The target is TUZN_2185, a small UPF0248 family protein from Thermoproteus. Its site is a helix bearing several basic side chains and a tryptophan, together with neighbouring loops and strands.

Target sequence: MVNPIRNILNKLKWTGQRGSIVYINRGSPGDVAEISTEDLEEIGRGGFTTKSGAYIPYHRVVEIRDGEGRTLLKRRR

Starting antibody Fv: VH: EVQLVQSGAEVKKPGSSVKVSCKASGYTFNKPLFSWVRQAPGQGLEWMGEIVNPSGQLYYAQKFQGRVTITADESTSTAYMELSSLRSEDTAVYYCARVVEINGKLIYYWGQGTLVTVSS VL: NFMLTQPHSVSESPGKTVTISCTRSSGNIRNSDVQWYQQRPGSAPTTVIYRDSNRPSGVPDRFSGSIDSSSNSASLTISGLKTEDEADYYCQSYDSSAGAWVFGGGTKLTVL

Modelled complex:
């Protein structure tokens, strides 16, 4: 089964939408960080890489928004 | 270096179906998207639908929902678009298009087009 | 759902510069990337601009793309016009609410 976050991120990247991803990031304000989908590099099986070199596993993702700001995915915790 | 080669022109009767193929060659491993776009004579471009990889998720324009089927065969690097219940207003050139990423740059490729003529 | 509006036709002399506009009817033009396609008579479209302002390999640097947030529009600018630039030009963006590509109506460029 393909991870639904992987599907959403590929759709956003390849259709040219300027969406955003919120993920758990200990030490940042509110213990989350937010990046633009423009910063995605590789969208892998278990997580994605960013242009800055970070790797984010899908289980850290708490919210994804599309280019219009609409929520495509939201998780508690 | 990437080429999209489509199947040849077809003449169809109303009520029948057509299946257009689009073979990618010179292709890198990264294959995220196949889209289908048509253009009626003297008209603009009209998006029909797409398949997004690696999941194979399908998206169809509402106008074509229920009449269009997009499939892909990864072993032959070929995508297909089948349009059923053809009418005369389906007479158009059908294009496949792909987006690939090479060295961080997106590249858009278009097939040469397939003329489908629907006439009684 | 939004539309992209282009002028129906534009014309200009060889060596001059032309700008083709693409206005988004609702929502912000910056919410999705804008692509530009060139279609010569009898040929398939080719991509001349992707992601607002980037040129694919092989596209001359006299083709440029830009975004104007105040008019909610994108523009394709072709400088040093050549007769081979005579073609139809389409802008395209993605409408996330419709889940669909949106094309502008197309602009016929005549080089006189």
């Amino acid at each position: 089964m393909v991870n639904p976050i992987r599907n959403i991120l590929n759709k956003l990247k390849w259709t040219g939408q300027r969406g955003s991803i919120v993920y758990i990031n200990r030490g940042s304000p509110g213990d989350v960080a937010e990046i633009s989908t423009e910063d995605l590099e590789e969208i892998g099986r278990g997580g994605f890489t960013t242009k800055s070199g970070a790797y984010i596993p899908y289980h850290r993702v708490v919210e994804i928004r599309d280019g219009e700001g609409r929520t495509l995915l939201k998780r508690r915790r | 270096e990437v080429q999209l080669v489509q199947s040849g022109a077809e003449v169809k009767k109303p009520g029948s179906s057509v299946k257009v193929s689009c073979k990618a060659s010179g292709y890198t491993f990264n294959k995220p998207l196949f889209s289908w776009v048509r253009q009626a004579p003297g008209q603009g471009l009209e998006w029909m639908g797409e398949i997004v990889n690696p999941s194979g998720q399908l998206y169809y324009a509402q106008k074509f929902q229920g009449r269009v089927t997009i499939t892909a065969d990864e072993s032959t690097s070929t995508a297909y678009m089948e349009l059923s219940s053809l009418r005369s207003e389906d007479t158009a050139v059908y294009y496949c298009a792909r987006v690939v990423e090479i060295n961080g740059k997106l590249i858009y490729y278009w097939g040469q087009g397939t003329l489908v003529t629907v006439s009684s | 759902n939004f539309m992209l509006t282009q002028p129906h036709s534009v014309s200009e002399s060889p060596g001059k510069t032309v700008t083709i506009s693409c206005t988004r009817s609702s929502g912000n033009i910056r919410n999705s990337d804008v692509q530009w396609y060139q279609q010569r008579p009898g040929s398939a479209p080719t991509t001349v601009i992707y992601r607002d302002s980037n040129r694919p390999s092989g596209v001359p640097d006299r083709f440029s793309g830009s975004i104007d947030s105040s008019s909610n529009s994108a523009s394709l600018t072709i400088s040093g016009l050549k007769t081979e630039d005579e073609a139809d030009y389409y802008c395209q963006s993605y409408d996330s609410s419709a889940g669909a590509w949106v094309f502008g109506g197309g602009t016929k460029l005549t080089v006189l």

Binder residues carry H: or L: for the heavy or light chain and are numbered sequentially along each; residues without a prefix are the target's. Initially the heavy chain covers the helix from Arg6 to Trp14, while the light chain meets Lys11, Thr15 to Arg18, and Asp66 to Glu68. Each step is compared with the parent, the best design so far. All structures and binding changes come from computer predictions, with no laboratory measurement.

## Step 1: H:33 and H:99

The variant has valine in place of H:Leu33, which grazes Trp14, and isoleucine in place of H:Val99, which rests against that ring. Predicted affinity is lower. No reliable pose emerges, so the new contacts are unknown. The fit around Trp14 may be sensitive to side-chain shape, though neither mutation is tested alone.

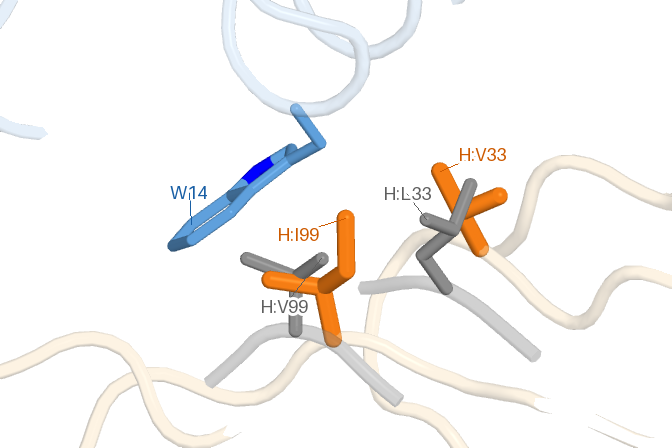
Valine in place of H:Leu33 and isoleucine in place of H:Val99 beside Trp14, with old side chains gray, new ones orange and target residues blue. Each close-up shows one of several predicted models, with close polar atoms joined by dashes; only those that persist from model to model count as bonds in the text.

## Step 2: L:30

Glutamate goes in place of L:Arg30, a CDR-L1 residue in marginal contact with Arg18. Predicted affinity falls, and the complex cannot be placed with confidence. An acid near Arg18 looks favourable on charge alone, so the contacts do not explain the loss.

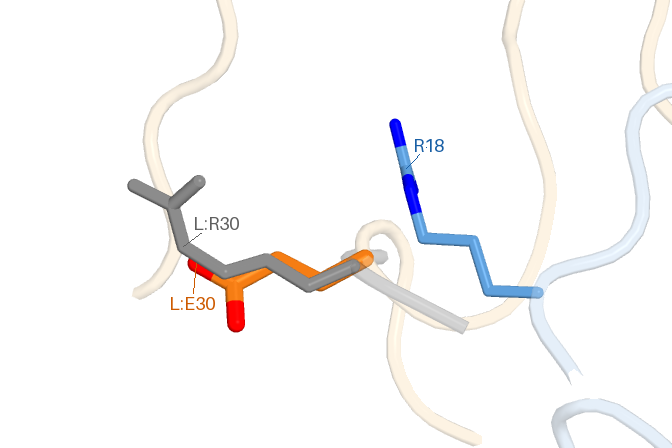
Glutamate in place of L:Arg30, shown with Arg18.

## Step 3: L:32

This step puts glycine in place of L:Ser32, which only brushes Gly16 and Gln17. Predicted affinity is much lower, with no dependable pose. Glycine may loosen CDR-L1 just where the flanking L:Asn31 and L:Asp33 make backbone hydrogen bonds to Arg18 and Gly16.

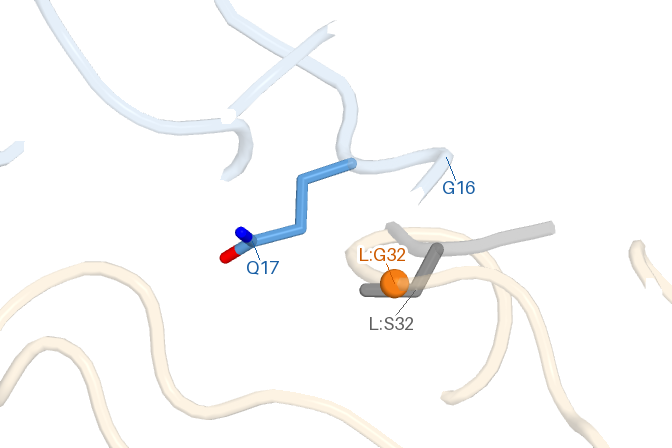
Glycine in place of L:Ser32, near Gly16 and Gln17.

## Step 4: L:51 and L:96

The mutations are tyrosine in place of L:Arg51, which lies near the similarly charged Lys51, and arginine in place of L:Ser96, which touches and hydrogen bonds to Asp66. Predicted affinity drops sharply, and the pose is uncertain. Both changes look reasonable by charge. Arginine may be too bulky for the serine's space, but the tyrosine could also be responsible.

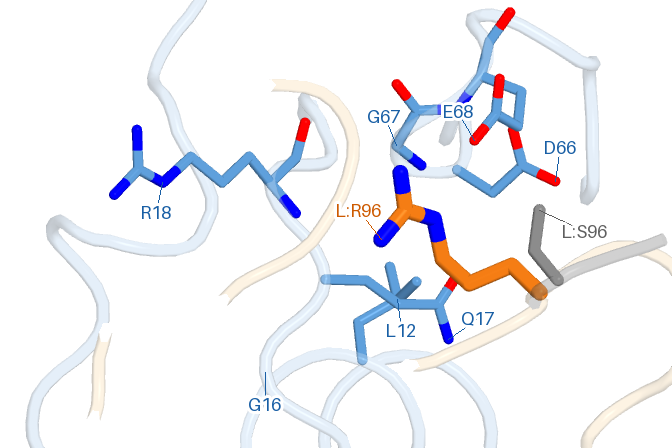
Arginine in place of L:Ser96, overlaid on the parent's pose, with Gly16 to Arg18 and Asp66 to Glu68.

## Step 5: H:54 and L:94

Aspartate is set in place of H:Pro54, which leans on Arg6, and glutamine in place of L:Tyr94. This CDR-L3 tyrosine hydrogen bonds to Lys11 and lies against Lys11, Thr15 and Gln17. The pair gives much lower predicted affinity and no trustworthy structure. Loss of the ring's broad contact is a plausible cause, although this step does not isolate it.

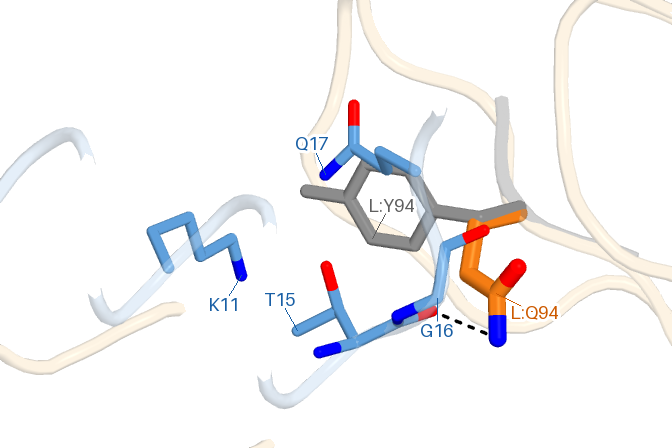
Glutamine in place of L:Tyr94, with Lys11, Thr15, Gly16 and Gln17.

## Step 6: L:94 and L:99

Threonine in place of L:Tyr94 removes the ring from Lys11, Thr15 and Gln17, while leucine in place of L:Gly99 adds bulk where the parent scarcely reaches Lys11. Predicted affinity is far lower. The new geometry is unresolved; threonine may leave a gap, and leucine may crowd the lysine.

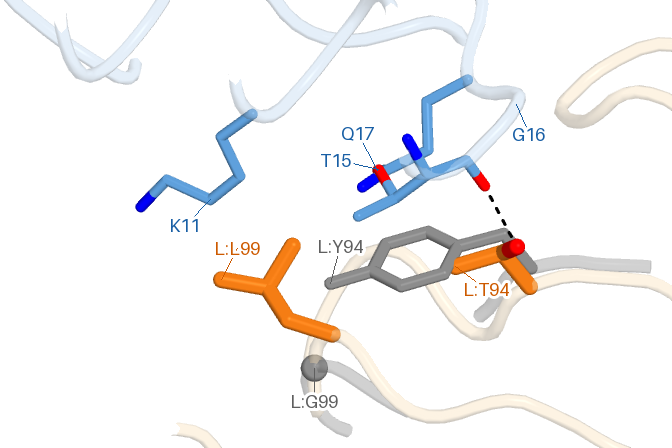
Threonine in place of L:Tyr94 and leucine in place of L:Gly99, with Lys11 and Thr15 to Gln17.

## Step 7: H:100 and L:32

This variant carries isoleucine in place of H:Val100, at the edge of Trp14, and arginine in place of L:Ser32, which lightly touches Gly16 and Gln17. Predicted affinity declines steeply, and no pose is well supported. Taken with step 3, this suggests that L:32 suits a small residue other than glycine, though the isoleucine may contribute.

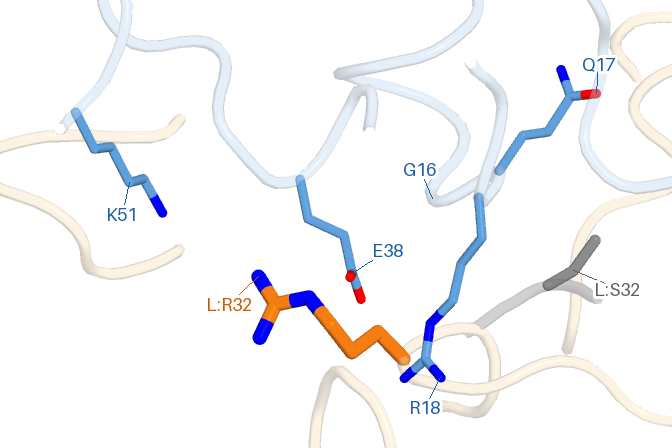
Arginine in place of L:Ser32, overlaid on the parent's pose, with Gly16 to Arg18, Glu38 and Lys51.

## Step 8: L:52

Isoleucine stands in place of L:Asp52, which forms a salt bridge from CDR-L2 to Arg18. The result is lower predicted affinity, without a reliable pose. A hydrocarbon side chain cannot pair with arginine's charge, so the missing bridge is the likely cost.

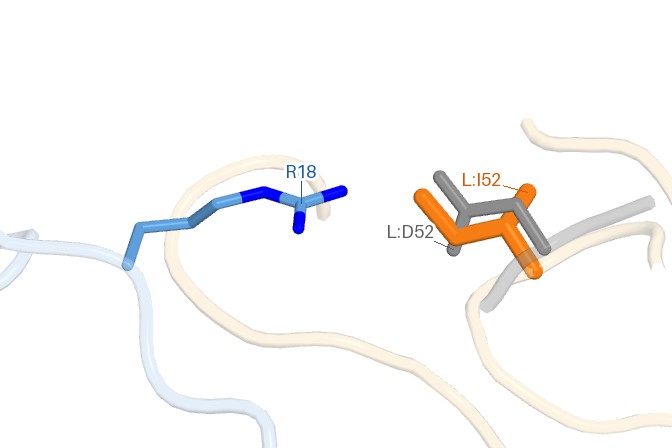
Isoleucine in place of L:Asp52, beside Arg18.

## Step 9: H:52 and L:94

Tyrosine comes in place of H:Val52, which sits against Asn10 and Lys11, and glutamate in place of L:Tyr94, the partner of Lys11, Thr15 and Gln17. Predicted affinity is much lower, and the arrangement is uncertain. Any attraction between glutamate and Lys11 seems too weak to offset the lost ring, the extra bulk at H:52, or both.

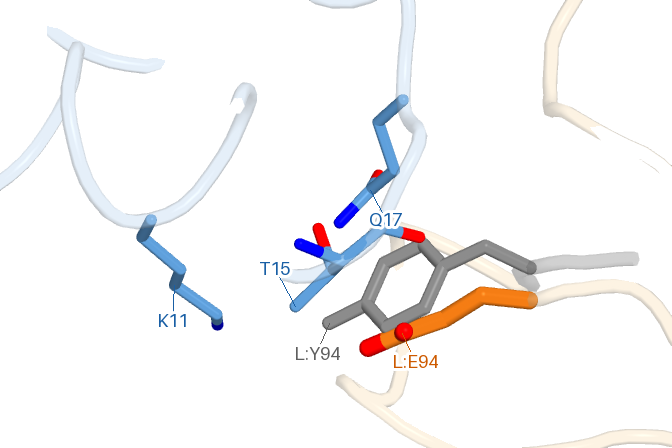
Glutamate in place of L:Tyr94, with Lys11, Thr15 and Gln17.

## Step 10: L:94

Glutamine in place of L:Tyr94 now appears alone, again removing the ring that meets Lys11, Thr15 and Gln17. Predicted affinity falls far below the parent's, with no credible pose. This mutation is therefore enough to produce a large loss like that in step 5. A flexible amide can form hydrogen bonds but probably cannot replace the flat aromatic surface.

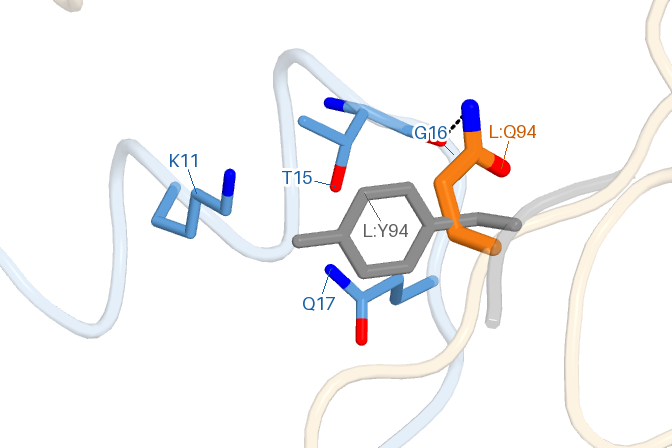
The single mutation to glutamine in place of L:Tyr94, with Lys11 and Thr15 to Gln17.

## Step 11: L:31 and L:99

Serine goes in place of both L:Asn31 and L:Gly99. The asparagine pairs its backbone with that of Arg18, touches Gly67 and Glu68, and hydrogen bonds to Glu68; the glycine hardly contacts Lys11. Predicted affinity is much higher, and this variant becomes the parent.

L:Ser99 adds a hydrogen bond to Lys11, while L:Ser31 keeps the asparagine's contacts except the hydrogen bond to Glu68. In CDR-H2, contact with Asn10 passes from H:Val52 to H:Pro54, and H:Ser55 loses its hold on Val2 and Asn7. A compact hydroxyl partner for Lys11 may explain the gain, but the two serines are not tested separately.

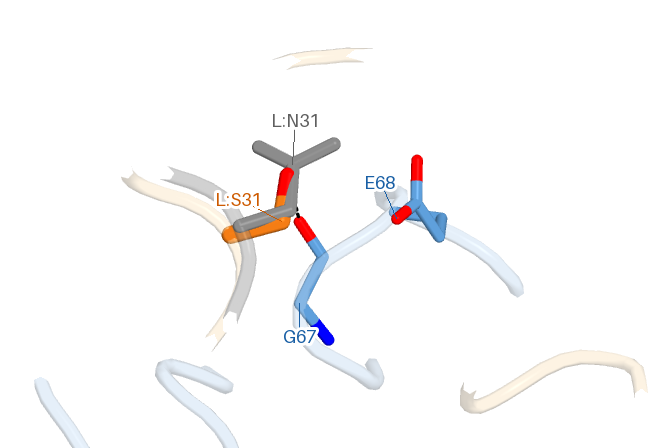
Serine in place of L:Asn31, next to Gly67 and Glu68.

## Step 12: H:54 and L:33

The mutations are aspartate in place of H:Pro54, now against Asn10, and glutamate in place of L:Asp33. The latter position touches Gly16, shares a backbone hydrogen bond with it and forms a salt bridge to Arg18, but lies near the acidic Glu38. Predicted affinity is essentially unchanged, so the parent stays.

H:Asp54 gains a salt bridge to Arg6, while L:Glu33 loses the one to Arg18 and remains by Gly16 and Glu38. L:Arg30 also gains a backbone hydrogen bond to Arg18, and L:Trp101 meets Thr15. Gains and losses may cancel.

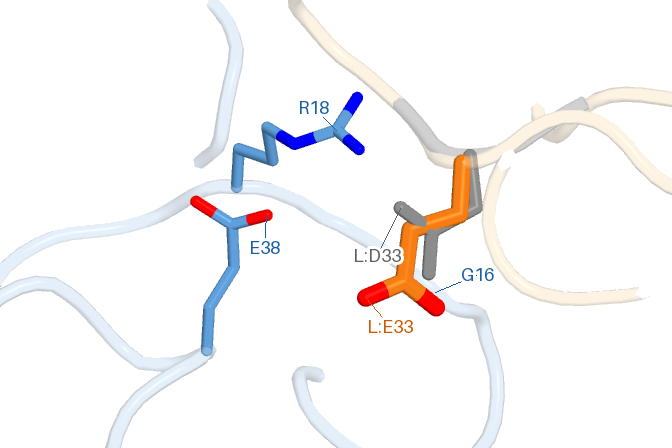
Glutamate in place of L:Asp33, with Gly16, Arg18 and Glu38.

## Step 13: H:101 and L:30

Aspartate is put in place of H:Glu101, which forms a salt bridge to Lys13 and lies on Trp14, and in place of L:Arg30, whose positive charge is near Arg18. Predicted affinity is far lower.

H:Asp101 retains both contacts, and L:Asp30 only skims Arg18. H:Ser55 regains its bond to Asn7 and L:Tyr94 settles against Lys11, while H:Pro54 leaves Asn10. These shifts do not account for so large a loss. An acid at L:30 is also unfavourable in step 2, but the shorter reach at H:101 may matter too.

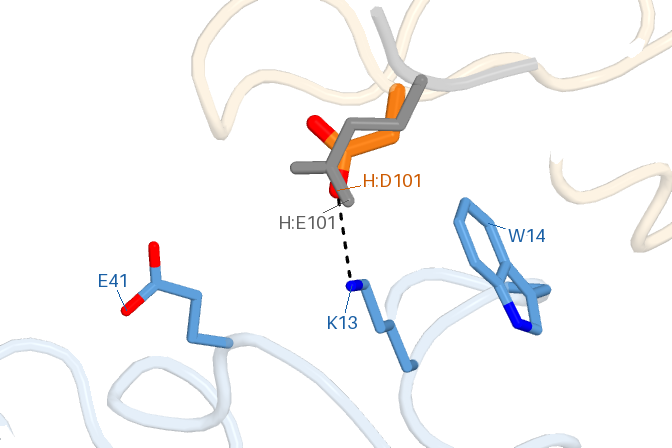
Aspartate in place of H:Glu101, with Lys13, Trp14 and Glu41.

## Step 14: L:33

Threonine is introduced in place of L:Asp33, which holds Gly16 and bridges to Arg18 close to Glu38. Predicted affinity is higher, and the mutation is carried forward.

L:Thr33 keeps the Gly16 contacts and adds a hydrogen bond to that residue's backbone, while L:Ser96 loses its packing against Asp66. The new bond and relief from Glu38 repulsion probably outweigh the lost salt bridge, particularly as L:Asp52 still pairs with Arg18.

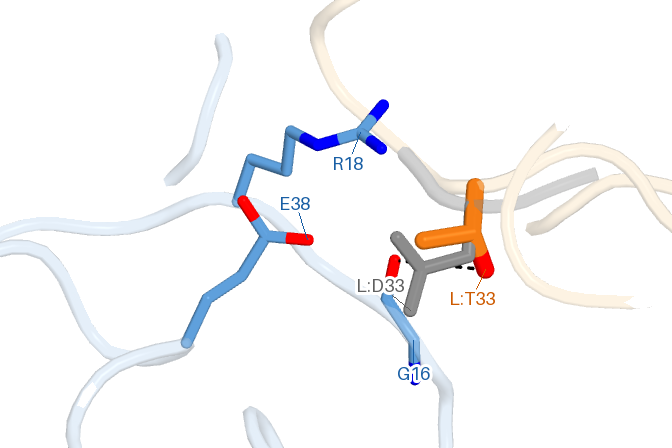
Threonine in place of L:Asp33, with Gly16, Arg18 and Glu38.

## Step 15: H:52 and H:55

CDR-H2 receives isoleucine in place of H:Val52, now only loosely touching Asn10 and Lys11, and aspartate in place of H:Ser55, which just reaches Asn7. Predicted affinity rises, and both mutations are kept.

H:Ile52 fits against Asn10 and Lys11. H:Asp55 contacts Val2 and Asn7 and forms a salt bridge with Arg6, while H:Gln57 now touches Asn7 and hydrogen bonds to its backbone. Slightly more bulk and a complementary charge plausibly seat the loop more closely on the helix, though their separate shares are unknown.

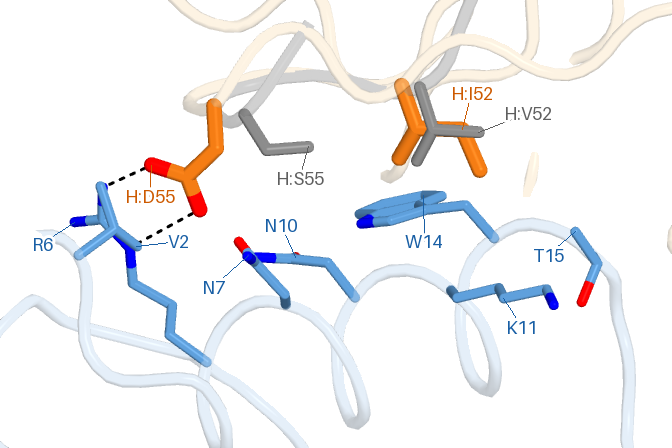
Isoleucine in place of H:Val52 and aspartate in place of H:Ser55, with Val2, Arg6, Asn7, Asn10 and Lys11.

## The resulting design and the target's preferences

The best design is the step 15 variant, which combines H:Ile52, H:Asp55, L:Ser31, L:Thr33 and L:Ser99. Its interface is modelled with confidence, and its predicted affinity is much higher than that of the starting Fv.

Final sequence: VH: EVQLVQSGAEVKKPGSSVKVSCKASGYTFNKPLFSWVRQAPGQGLEWMGEIINPDGQLYYAQKFQGRVTITADESTSTAYMELSSLRSEDTAVYYCARVVEINGKLIYYWGQGTLVTVSS VL: NFMLTQPHSVSESPGKTVTISCTRSSGNIRSSTVQWYQQRPGSAPTTVIYRDSNRPSGVPDRFSGSIDSSSNSASLTISGLKTEDEADYYCQSYDSSASAWVFGGGTKLTVL

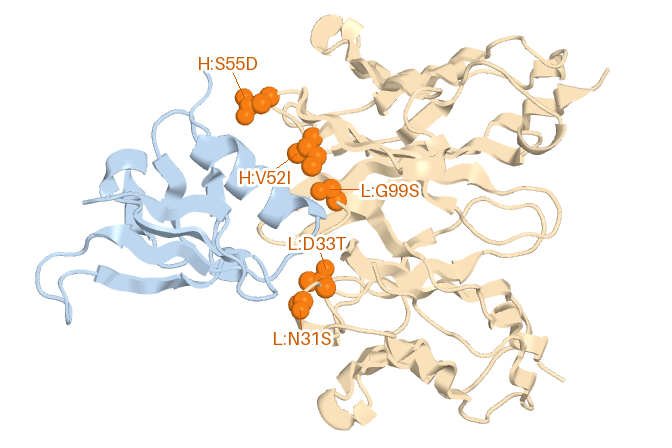
The whole final complex, with the target pale blue, the binder pale orange and side chains that differ from the start as orange spheres.

Along the helix, the predictions favour nonpolar cover for Trp14 from H:Pro32, H:Leu33 and H:Val99, with acids at H:55 and H:101 facing Arg6 and Lys13. Around Lys11 they favour a branched aliphatic residue at H:52 and a small hydroxyl at L:99, alongside H:Tyr59. Several of these preferences rest on paired mutations or on contacts alone.

Further along the site, they favour tyrosine at L:94 over Thr15 and Gln17, aspartate at L:52 for Arg18, and serine at L:96 for hydrogen bonds to Asp66 and Arg70. Small, neutral polar residues suit L:31 to L:33, where the binder's backbone pairs with Gly16 and Arg18.

The predictions argue against replacing L:Tyr94, removing the acid at L:52, and placing glycine at L:32 or an acid at L:30. Less certainly, they disfavour arginine at L:32 or L:96. A nearby opposite charge is not enough to raise predicted affinity; the side chain apparently must also fit the space and preserve the loop's shape.